# Antibody Fv variants against the ubiquitin-like domain of Ddi1

The antibody covered a face of short strands and their connecting loops, one of them rich in aspartate, on the ubiquitin-like domain of Neurospora crassa DNA damage-inducible protein 1. All structures and binding effects here were computed, not observed.

Target sequence: MQITIAIQDTTGDDQDFLSLQVFPDMTLETLRNSIQAETSHHPSTQHLYHNGNLITDNSKTLTQLNVTDGDMLALHVRETQR

Starting Fv: VH: QVQLVQSGAEVKKPGASVKVSCKASGYTFTDFYMHWVRQAPGQGLEYMGWINPESGDTNYAQKFQGRVTMTRDTSISTVYMEVRRLRSDDTAVYYCATMIPNHTVWGQGTLVTVSS VL: DIVMTQSPSSLSASVGDRVTITCRASQNIRSRLHWYQHEPGKAPKLLIYAASYLMGGVTSRFSGSGSGTDFTLTISTLQPEDFATYYCLQSYSRPRTFGGGTKVDIK

In silico complex, binder last:
């Protein structure tokens, strides 16, 4: 299936788009590694949102996260520590 | 799902203030900016500014500097927009909006009427 | 502020027509331009973002093109539900600014 990663700035406007070919049984961890391979953003800086909700459990599959063909995820890149 | 619900219509006299609320649900409120836009009768859309719900930081269009204040209460996922020293040309429908991929999310609009 | 000049301000068209709406920015805004549809009594709806990306759930009759200063929204085959006012919005520079709108009326 194909999904799009919308890389957004802090205002919520899209700056870049990344199309990825993924599998429904792929884990979120594997997705983060694919994003790193394409963008050089380390997984620890990747804040991913599905329909506005942060997704965090790296062991869940895209199916378990309710990600379907043609979906768009938001990516906010920022430091994980405060 | 993702929803923005605004407070009801208001009628004000010139010189008064109005405060419109926008309650968010169905998404991570703190992580997406809230934008405000208005439309006067017979006019186009006019951008007013944004608030970052996490920090409370704001940015206002120059036309509204000094008259508009945006605030938020993260405990109830709500943003407030206040316009002071109202004039008759502030009569408009006021919208809150957030940008979430797969969704355009706008509030239903709040009509503010300023009449003497 | 970046001035967005939208053309035409209004047009009349028949069902089945191809409609083209343009926006010109007063400076280079890359592809940071978005197209909204606004029906009276409803909230605005985002159709196209970043000049050419179609929002999920939006009919493929809509398409966007352009970069830099000149942008176009195209409706390939106008349908009854497409009669509305259309706005461009730039997000390149603060504050964000709308174009003046294009009202599409039935002929």
């Amino acid at each position: 299936m194909q999904i799009t990663i919308a890389i957004q700035d802090t205002t919520g406007d899209d700056q870049d788009f990344l199309s990825l070919q993924v599998f429904p049984d792929m884990t979120l961890e594997t997705l983060r590694n694919s994003i790193q391979a394409e963008t050089s953003h380390h997984p620890s800086t990747q804040h991913l949102y599905h329909n506005g909700n942060l997704i965090t459990d790296n062991s869940k599959t895209l199916t378990q996260l309710n990600v379907t063909d043609g979906d768009m995820l938001a990516l906010h890149v920022r430091e994980t520590q405060r | 799902q993702v929803q923005l619900v605004q407070s009801g219509a208001e009628v004000k006299k010139p010189g008064a203030s109005v405060k419109v609320s926008c309650k968010a649900s169905g998404y991570t409120f703190t992580d997406f900016y809230m934008h405000w836009v208005r439309q006067a009768p017979g006019q186009g859309l006019e951008y007013m500014g944004w608030i970052n719900p996490e920090s409370g930081d704001t940015n206002y269009a120059q036309k509204f500097q000094g008259r508009v204040t945006m605030t938020r209460d993260t405990s109830i996922s709500t943003v407030y927009m206040e316009v002071r020293r109202l004039r008759s040309d502030d009569t408009a429908v006021y919208y809150c909006a957030t940008m979430i991929p797969n969704h355009t999310v706008w509030g239903q609009g709040t009509l503010v009427t300023v009449s003497s | 502020d970046i001035v967005m000049t939208q053309s035409p301000s209004s047009l009349s068209a028949s069902v089945g027509d191809r409609v083209t709406i343009t926006c010109r920015a007063s400076q280079n805004i890359r592809s940071r331009l978005h197209w909204y549809q606004h029906e009276p009594g409803k909230a605005p709806k985002l159709l196209i973002y970043a000049a050419s990306y179609l929002m999920g759930g939006v009919t493929s009759r809509f398409s966007g093109s352009g970069s830099g200063t000149d942008f176009t929204l195209t409706i390939s085959t106008l349908q009854p539900e497409d009669f509305a006012t259309y706005y461009c919005l730039q997000s390149y520079s603060r504050p964000r600014t709308f174009g003046g709108g294009t009202k599409v009326d039935i002929k």

H: and L: mark the binder's heavy and light chains, each numbered sequentially, and unprefixed residues belong to the target. Each variant was built on and compared with the current lead, the best design up to that point.

1. The modelled interface with H:Y33N was likely better than that of the starting design. In CDR-H1, tyrosine had touched Thr10 and Thr11 and hydrogen-bonded to Thr10. Asparagine bonded to the Thr11 backbone instead, and H:Trp50 also reached Thr11, so the smaller residue may have let this loop settle closer. The mutation was kept.

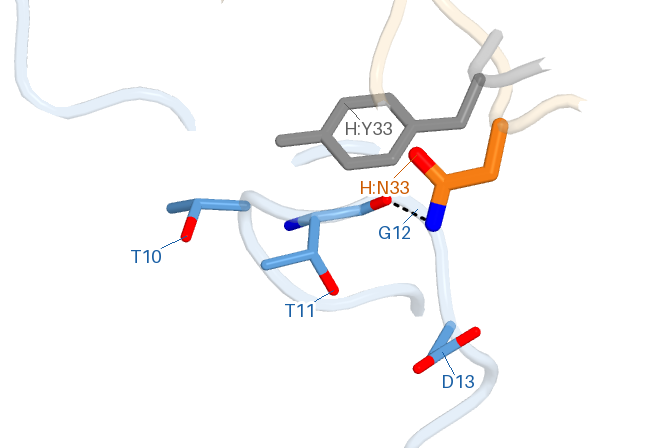
H:Y33N beside Thr10 to Asp13, with the old side chain gray, the new one orange and target residues blue. The close-ups each come from a single predicted structure, whose polar contacts are dashed; the text counts only contacts that most of the models share.

2. H:H103L + L:R94S gave a predicted tighter binder. In CDR-H3, leucine rested against Asn51, which histidine had only grazed. In CDR-L3, serine traded arginine's salt bridges to Asp9 and Asp13 for a hydrogen bond to Asp13. Better packing may have offset the lost charge, but neither mutation was tested alone. Both were carried forward.

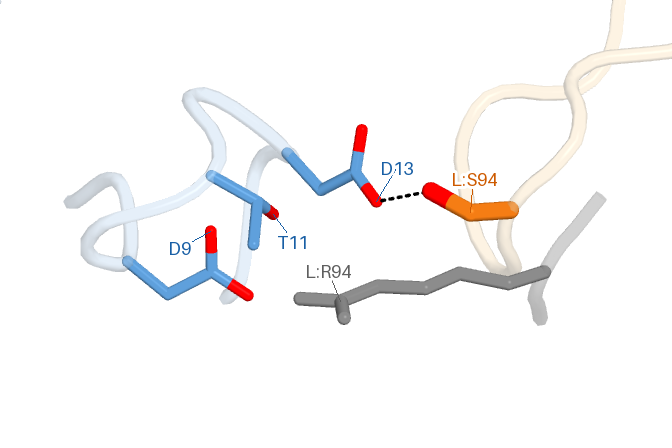
L:R94S with Asp9, Thr11 and Asp13.

3. H:I100T + L:R32Q was a probable impairment in the model. Threonine in CDR-H3 touched Met72 and Ala74 instead of Gly52, while H:Pro101 left Ala6 and Gln8. Glutamine in CDR-L1 kept a bond to the Gln15 backbone but lost Asp14. Removing positive charge beside an acidic loop may have contributed.

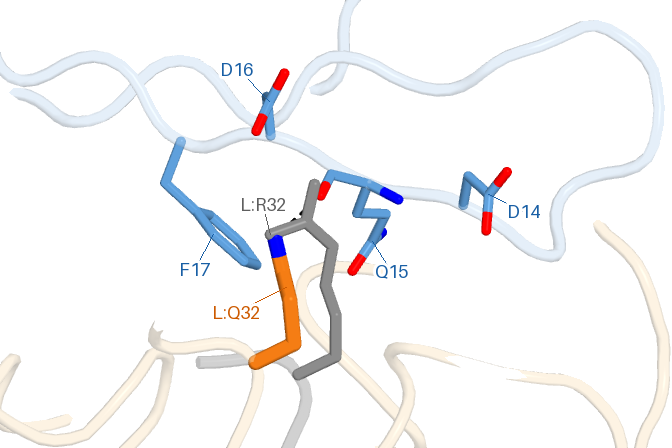
L:R32Q with Asp14 to Phe17.

4. H:F32L seemed to hurt predicted binding. The CDR-H1 phenylalanine had spanned Tyr49, Gly52, Ala74 and His76, whereas leucine reached only Tyr49 and His76. The binder shifted, and H:Gly26 to H:Thr28 lost contacts with Gly52 and Asn53. The broad ring apparently helped seat this loop.

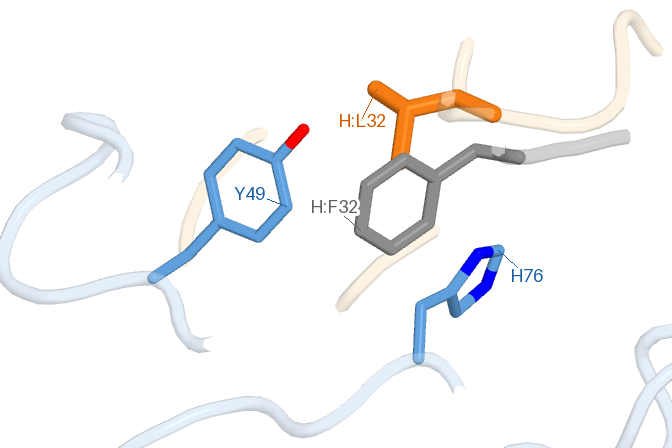
H:F32L with Tyr49 and His76, the old binder laid onto the new pose.

5. Predicted binding with H:F32H + H:N33D worsened. Histidine held Tyr49 and Gly52 but lost Ala74 and His76. Aspartate hydrogen-bonded to Thr10, yet brought negative charge toward the acidic loop. Either change could have been responsible.

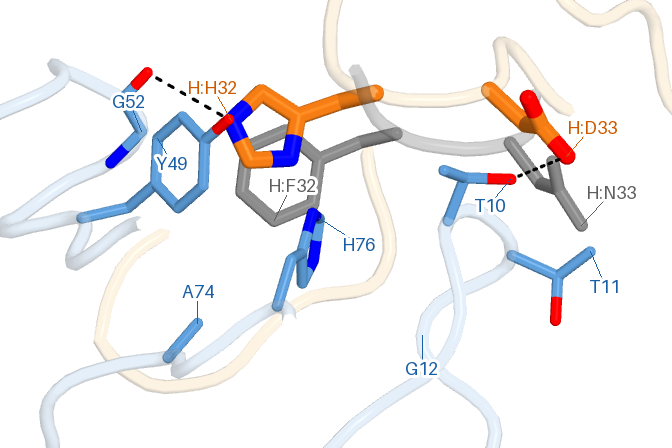
H:F32H + H:N33D with Thr10 to Gly12, Tyr49, Gly52, Ala74 and His76.

6. The computed outcome for H:I100Y + L:Y53H was a large gain. Isoleucine had touched only Gly52. Tyrosine lay across Ala6, Met72, Leu73 and Ala74 and hydrogen-bonded to the Asn51 and Gly52 backbone, a plausible match for a ring with a polar tip. In CDR-L2, histidine gave up contacts with Thr4 and Met72, and elsewhere H:Asn33 lost its bond to Thr11. The new contacts pointed to H:Tyr100, though the pair did not isolate it. This became the current lead.

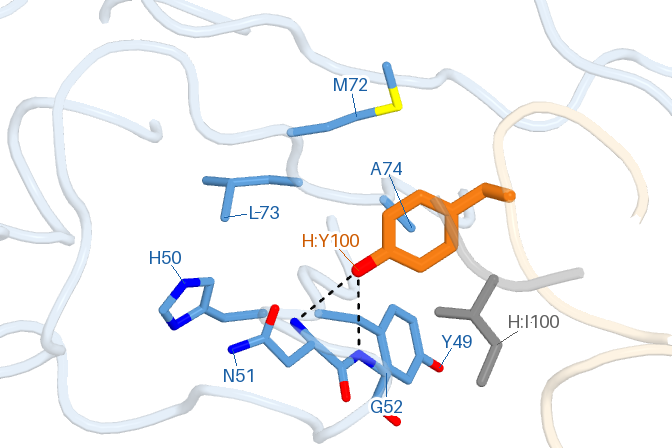
H:I100Y with Tyr49 to Gly52 and Met72 to Ala74.

7. The modelled interface with H:N33Y + H:S55D was likely better than the current lead's. Asparagine now only brushed Gly12 and Asp13, and the restored tyrosine packed against both. Position H:55 in CDR-H2 made no steady contact before or after. The preference at H:33 thus seemed to depend on the surrounding interface. Both mutations were kept, and this design served as the current lead.

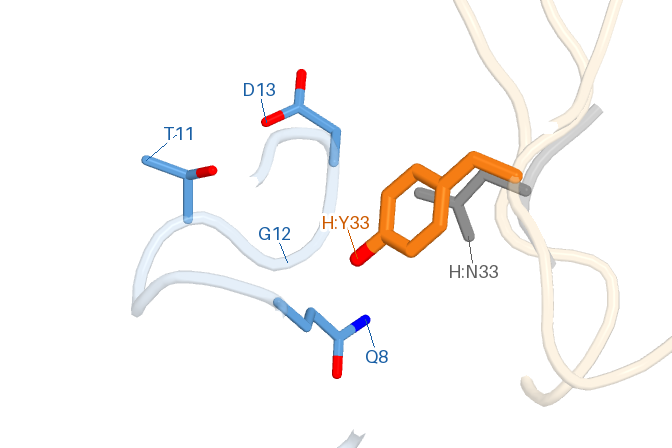
H:N33Y with Gln8 and Thr11 to Asp13.

8. H:Y33E + L:R30T gave a predicted much looser binder. Glutamate lost the packing on Gly12 and Asp13 and scarcely reached Gln8, while H:Asn102 and L:Ser91 lost their bonds to Asp14. Position L:30 in CDR-L1 had no steady contact either way. Both mutations made the binder more negative, which probably suited the acidic loop poorly.

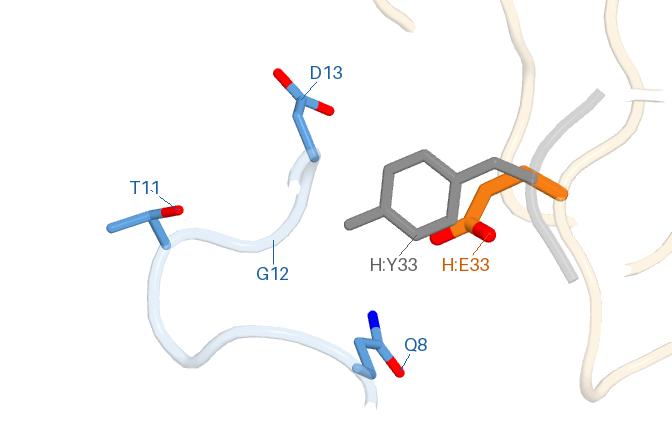
H:Y33E with Gln8 and Thr11 to Asp13.

9. H:Y33D + L:R32K was a probable large impairment in the model. Aspartate only grazed Gly12, and the same two bonds to Asp14 disappeared. Lysine kept arginine's salt bridges to Asp14 and Asp16 but missed Asp9. The repeated losses suggested that an acid at H:33 unsettled the loop, though lysine may have shared the blame.

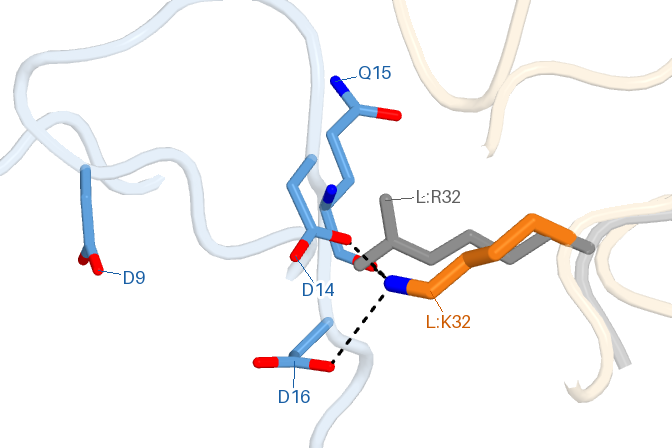
L:R32K with Asp9 and Asp14 to Asp16.

10. H:F32N + H:Y100I seemed to hurt predicted binding badly. Asparagine replaced the phenylalanine's packing with a bond to the Gly52 backbone, and isoleucine touched only Gln8. With both rings gone from the strand face, the binder shifted and H:Tyr33 moved from Asp13 toward Thr10 and Thr11.

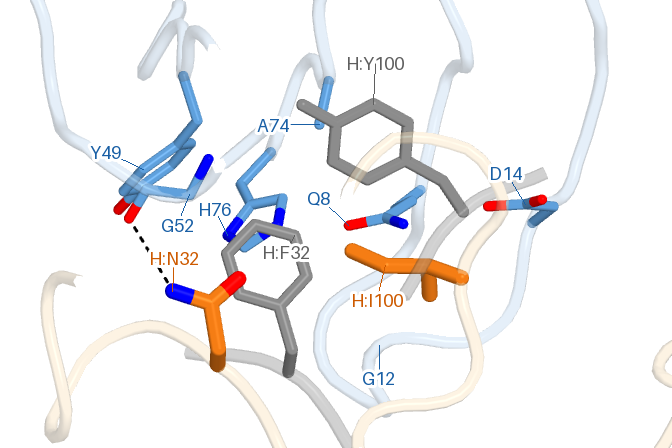
H:F32N + H:Y100I with Gln8, Gly12, Asp14, Tyr49, Gly52, Ala74 and His76.

11. Predicted binding with H:Y100V + L:R96S worsened sharply. The complex could not be modelled with confidence, so the new contacts were unknown. The pair removed both the tyrosine on the strand face and the CDR-L3 arginine that formed salt bridges with Asp13 and Asp14, presumably weakening two regions at once.

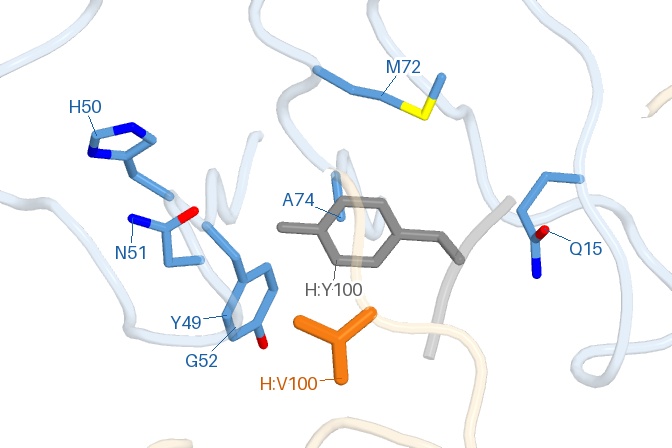
H:Y100V laid onto the earlier design's pose, with Gln15, Tyr49 to Gly52, Met72 and Ala74.

12. The computed outcome for H:D31Q + H:Y100W was a large loss. Glutamine in CDR-H1 kept the contacts with Tyr49 and His76 and added a bond to Arg78. Tryptophan touched Ala6, Gln8, Gln15 and Ala74 but lost Met72 and the bonds to the Asn51 and Gly52 backbone. Aromatic bulk without tyrosine's hydroxyl was apparently not enough, although glutamine's share was not separated.

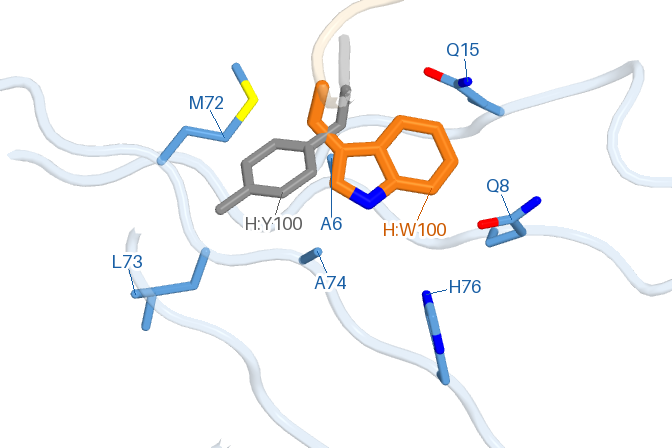
H:Y100W with Ala6, Gln8, Gln15, Met72 to Ala74 and His76.

13. The modelled interface with H:Y27N + H:N102Q was likely far worse than the current lead's. Asparagine in CDR-H1 barely reached Gly52, where tyrosine had rested, and the flanking H:Gly26 and H:Thr28 lost backbone bonds to Asn53 and Gly52. In CDR-H3, the longer glutamine bonded to Gln15 instead of Asp14. Either disruption could have mattered.

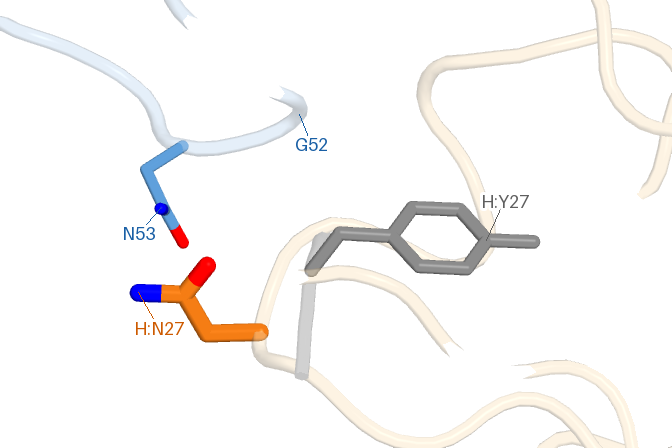
H:Y27N with Gly52 and Asn53, the old binder laid onto the new pose.

14. H:F32Y + H:Y100M gave a predicted much looser binder. No reliable placement emerged, leaving the explanation uncertain. Methionine lacked the ring and hydroxyl of H:Tyr100, and an added hydroxyl at H:32 may have crowded the site between Tyr49 and His76.

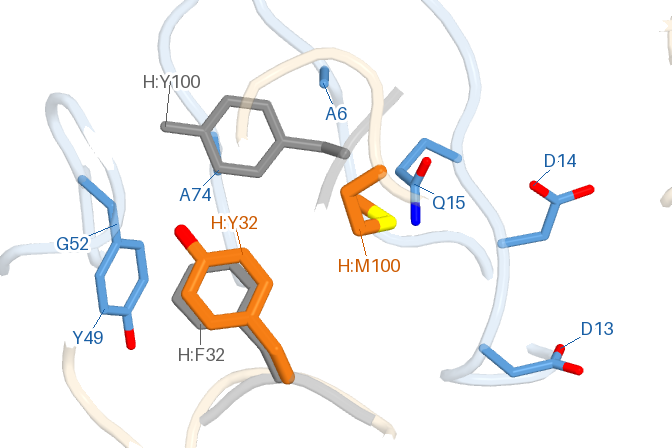
H:F32Y + H:Y100M laid onto the earlier design's pose, with Ala6, Asp13 to Gln15, Tyr49, Gly52 and Ala74.

15. H:Y27I was a probable large impairment in the model. Isoleucine still touched Gly52, although H:Phe32 lost Ala74 and L:Arg96 lost its salt bridge to Asp14. These changes did not readily explain so large an effect. The tyrosine ring may have supported the shape of CDR-H1.

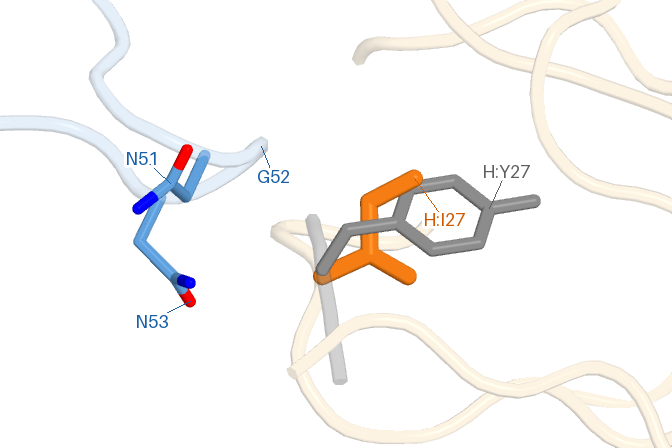
H:Y27I with Asn51 to Asn53.

16. H:Y100I seemed to hurt predicted binding badly. Isoleucine touched Asn51 and Gly52 without bonding to their backbone, and no longer covered Ala6, Met72 or Ala74. The binder shifted, drawing H:Tyr33 and H:Trp50 off Asp13. This single reversion isolated the value of H:Tyr100 and supported crediting it for the gain in variant 6.

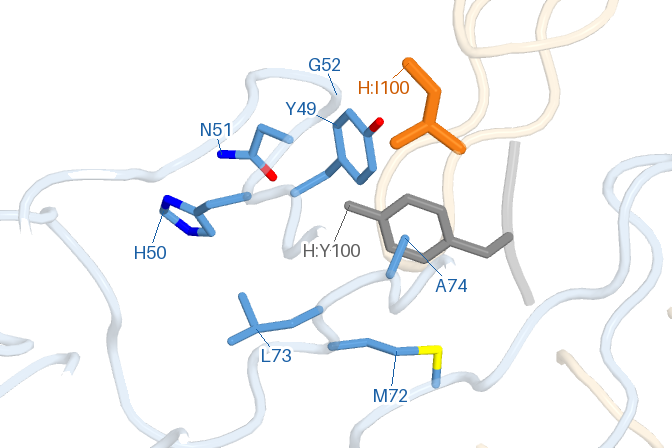
H:Y100I with Tyr49 to Gly52 and Met72 to Ala74.

Variant 7 was the best design overall, with a confidently modelled interface and far better predicted binding than the start. It carried H:S55D + H:I100Y + H:H103L + L:Y53H + L:R94S, with H:33 back to its original tyrosine.

Final Fv: VH: QVQLVQSGAEVKKPGASVKVSCKASGYTFTDFYMHWVRQAPGQGLEYMGWINPEDGDTNYAQKFQGRVTMTRDTSISTVYMEVRRLRSDDTAVYYCATMYPNLTVWGQGTLVTVSS VL: DIVMTQSPSSLSASVGDRVTITCRASQNIRSRLHWYQHEPGKAPKLLIYAASHLMGGVTSRFSGSGSGTDFTLTISTLQPEDFATYYCLQSYSSPRTFGGGTKVDIK

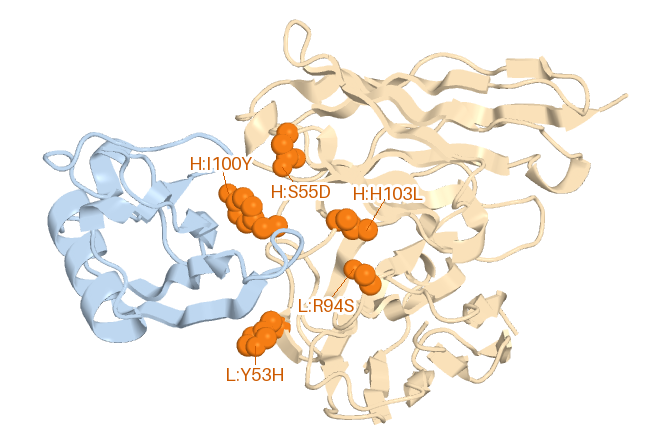
The final complex, with the target pale blue, the binder pale orange and side chains that differ from the start as orange spheres.

On this target, the predictions favored three aromatic residues around the Gly52 turn and neighboring strands. H:Tyr100 covered Ala6, Met72 and Ala74 while bonding to the turn's backbone, H:Phe32 spanned Tyr49 to His76, and H:Tyr27 rested on Gly52 between backbone hydrogen bonds. Each had support from a single mutation, and every variant that replaced one fared worse, even with another aromatic.

At the acidic loop, the predictions favored a neutral residue at H:33, tyrosine once H:Tyr100 was present, along with arginines at L:32 and L:96 and asparagine at H:102. That evidence came mostly from paired mutations, and the arginine at L:94 appeared dispensable. The changes they disfavored were acids at H:33 and the exchange of the three rings for aliphatic or small polar side chains.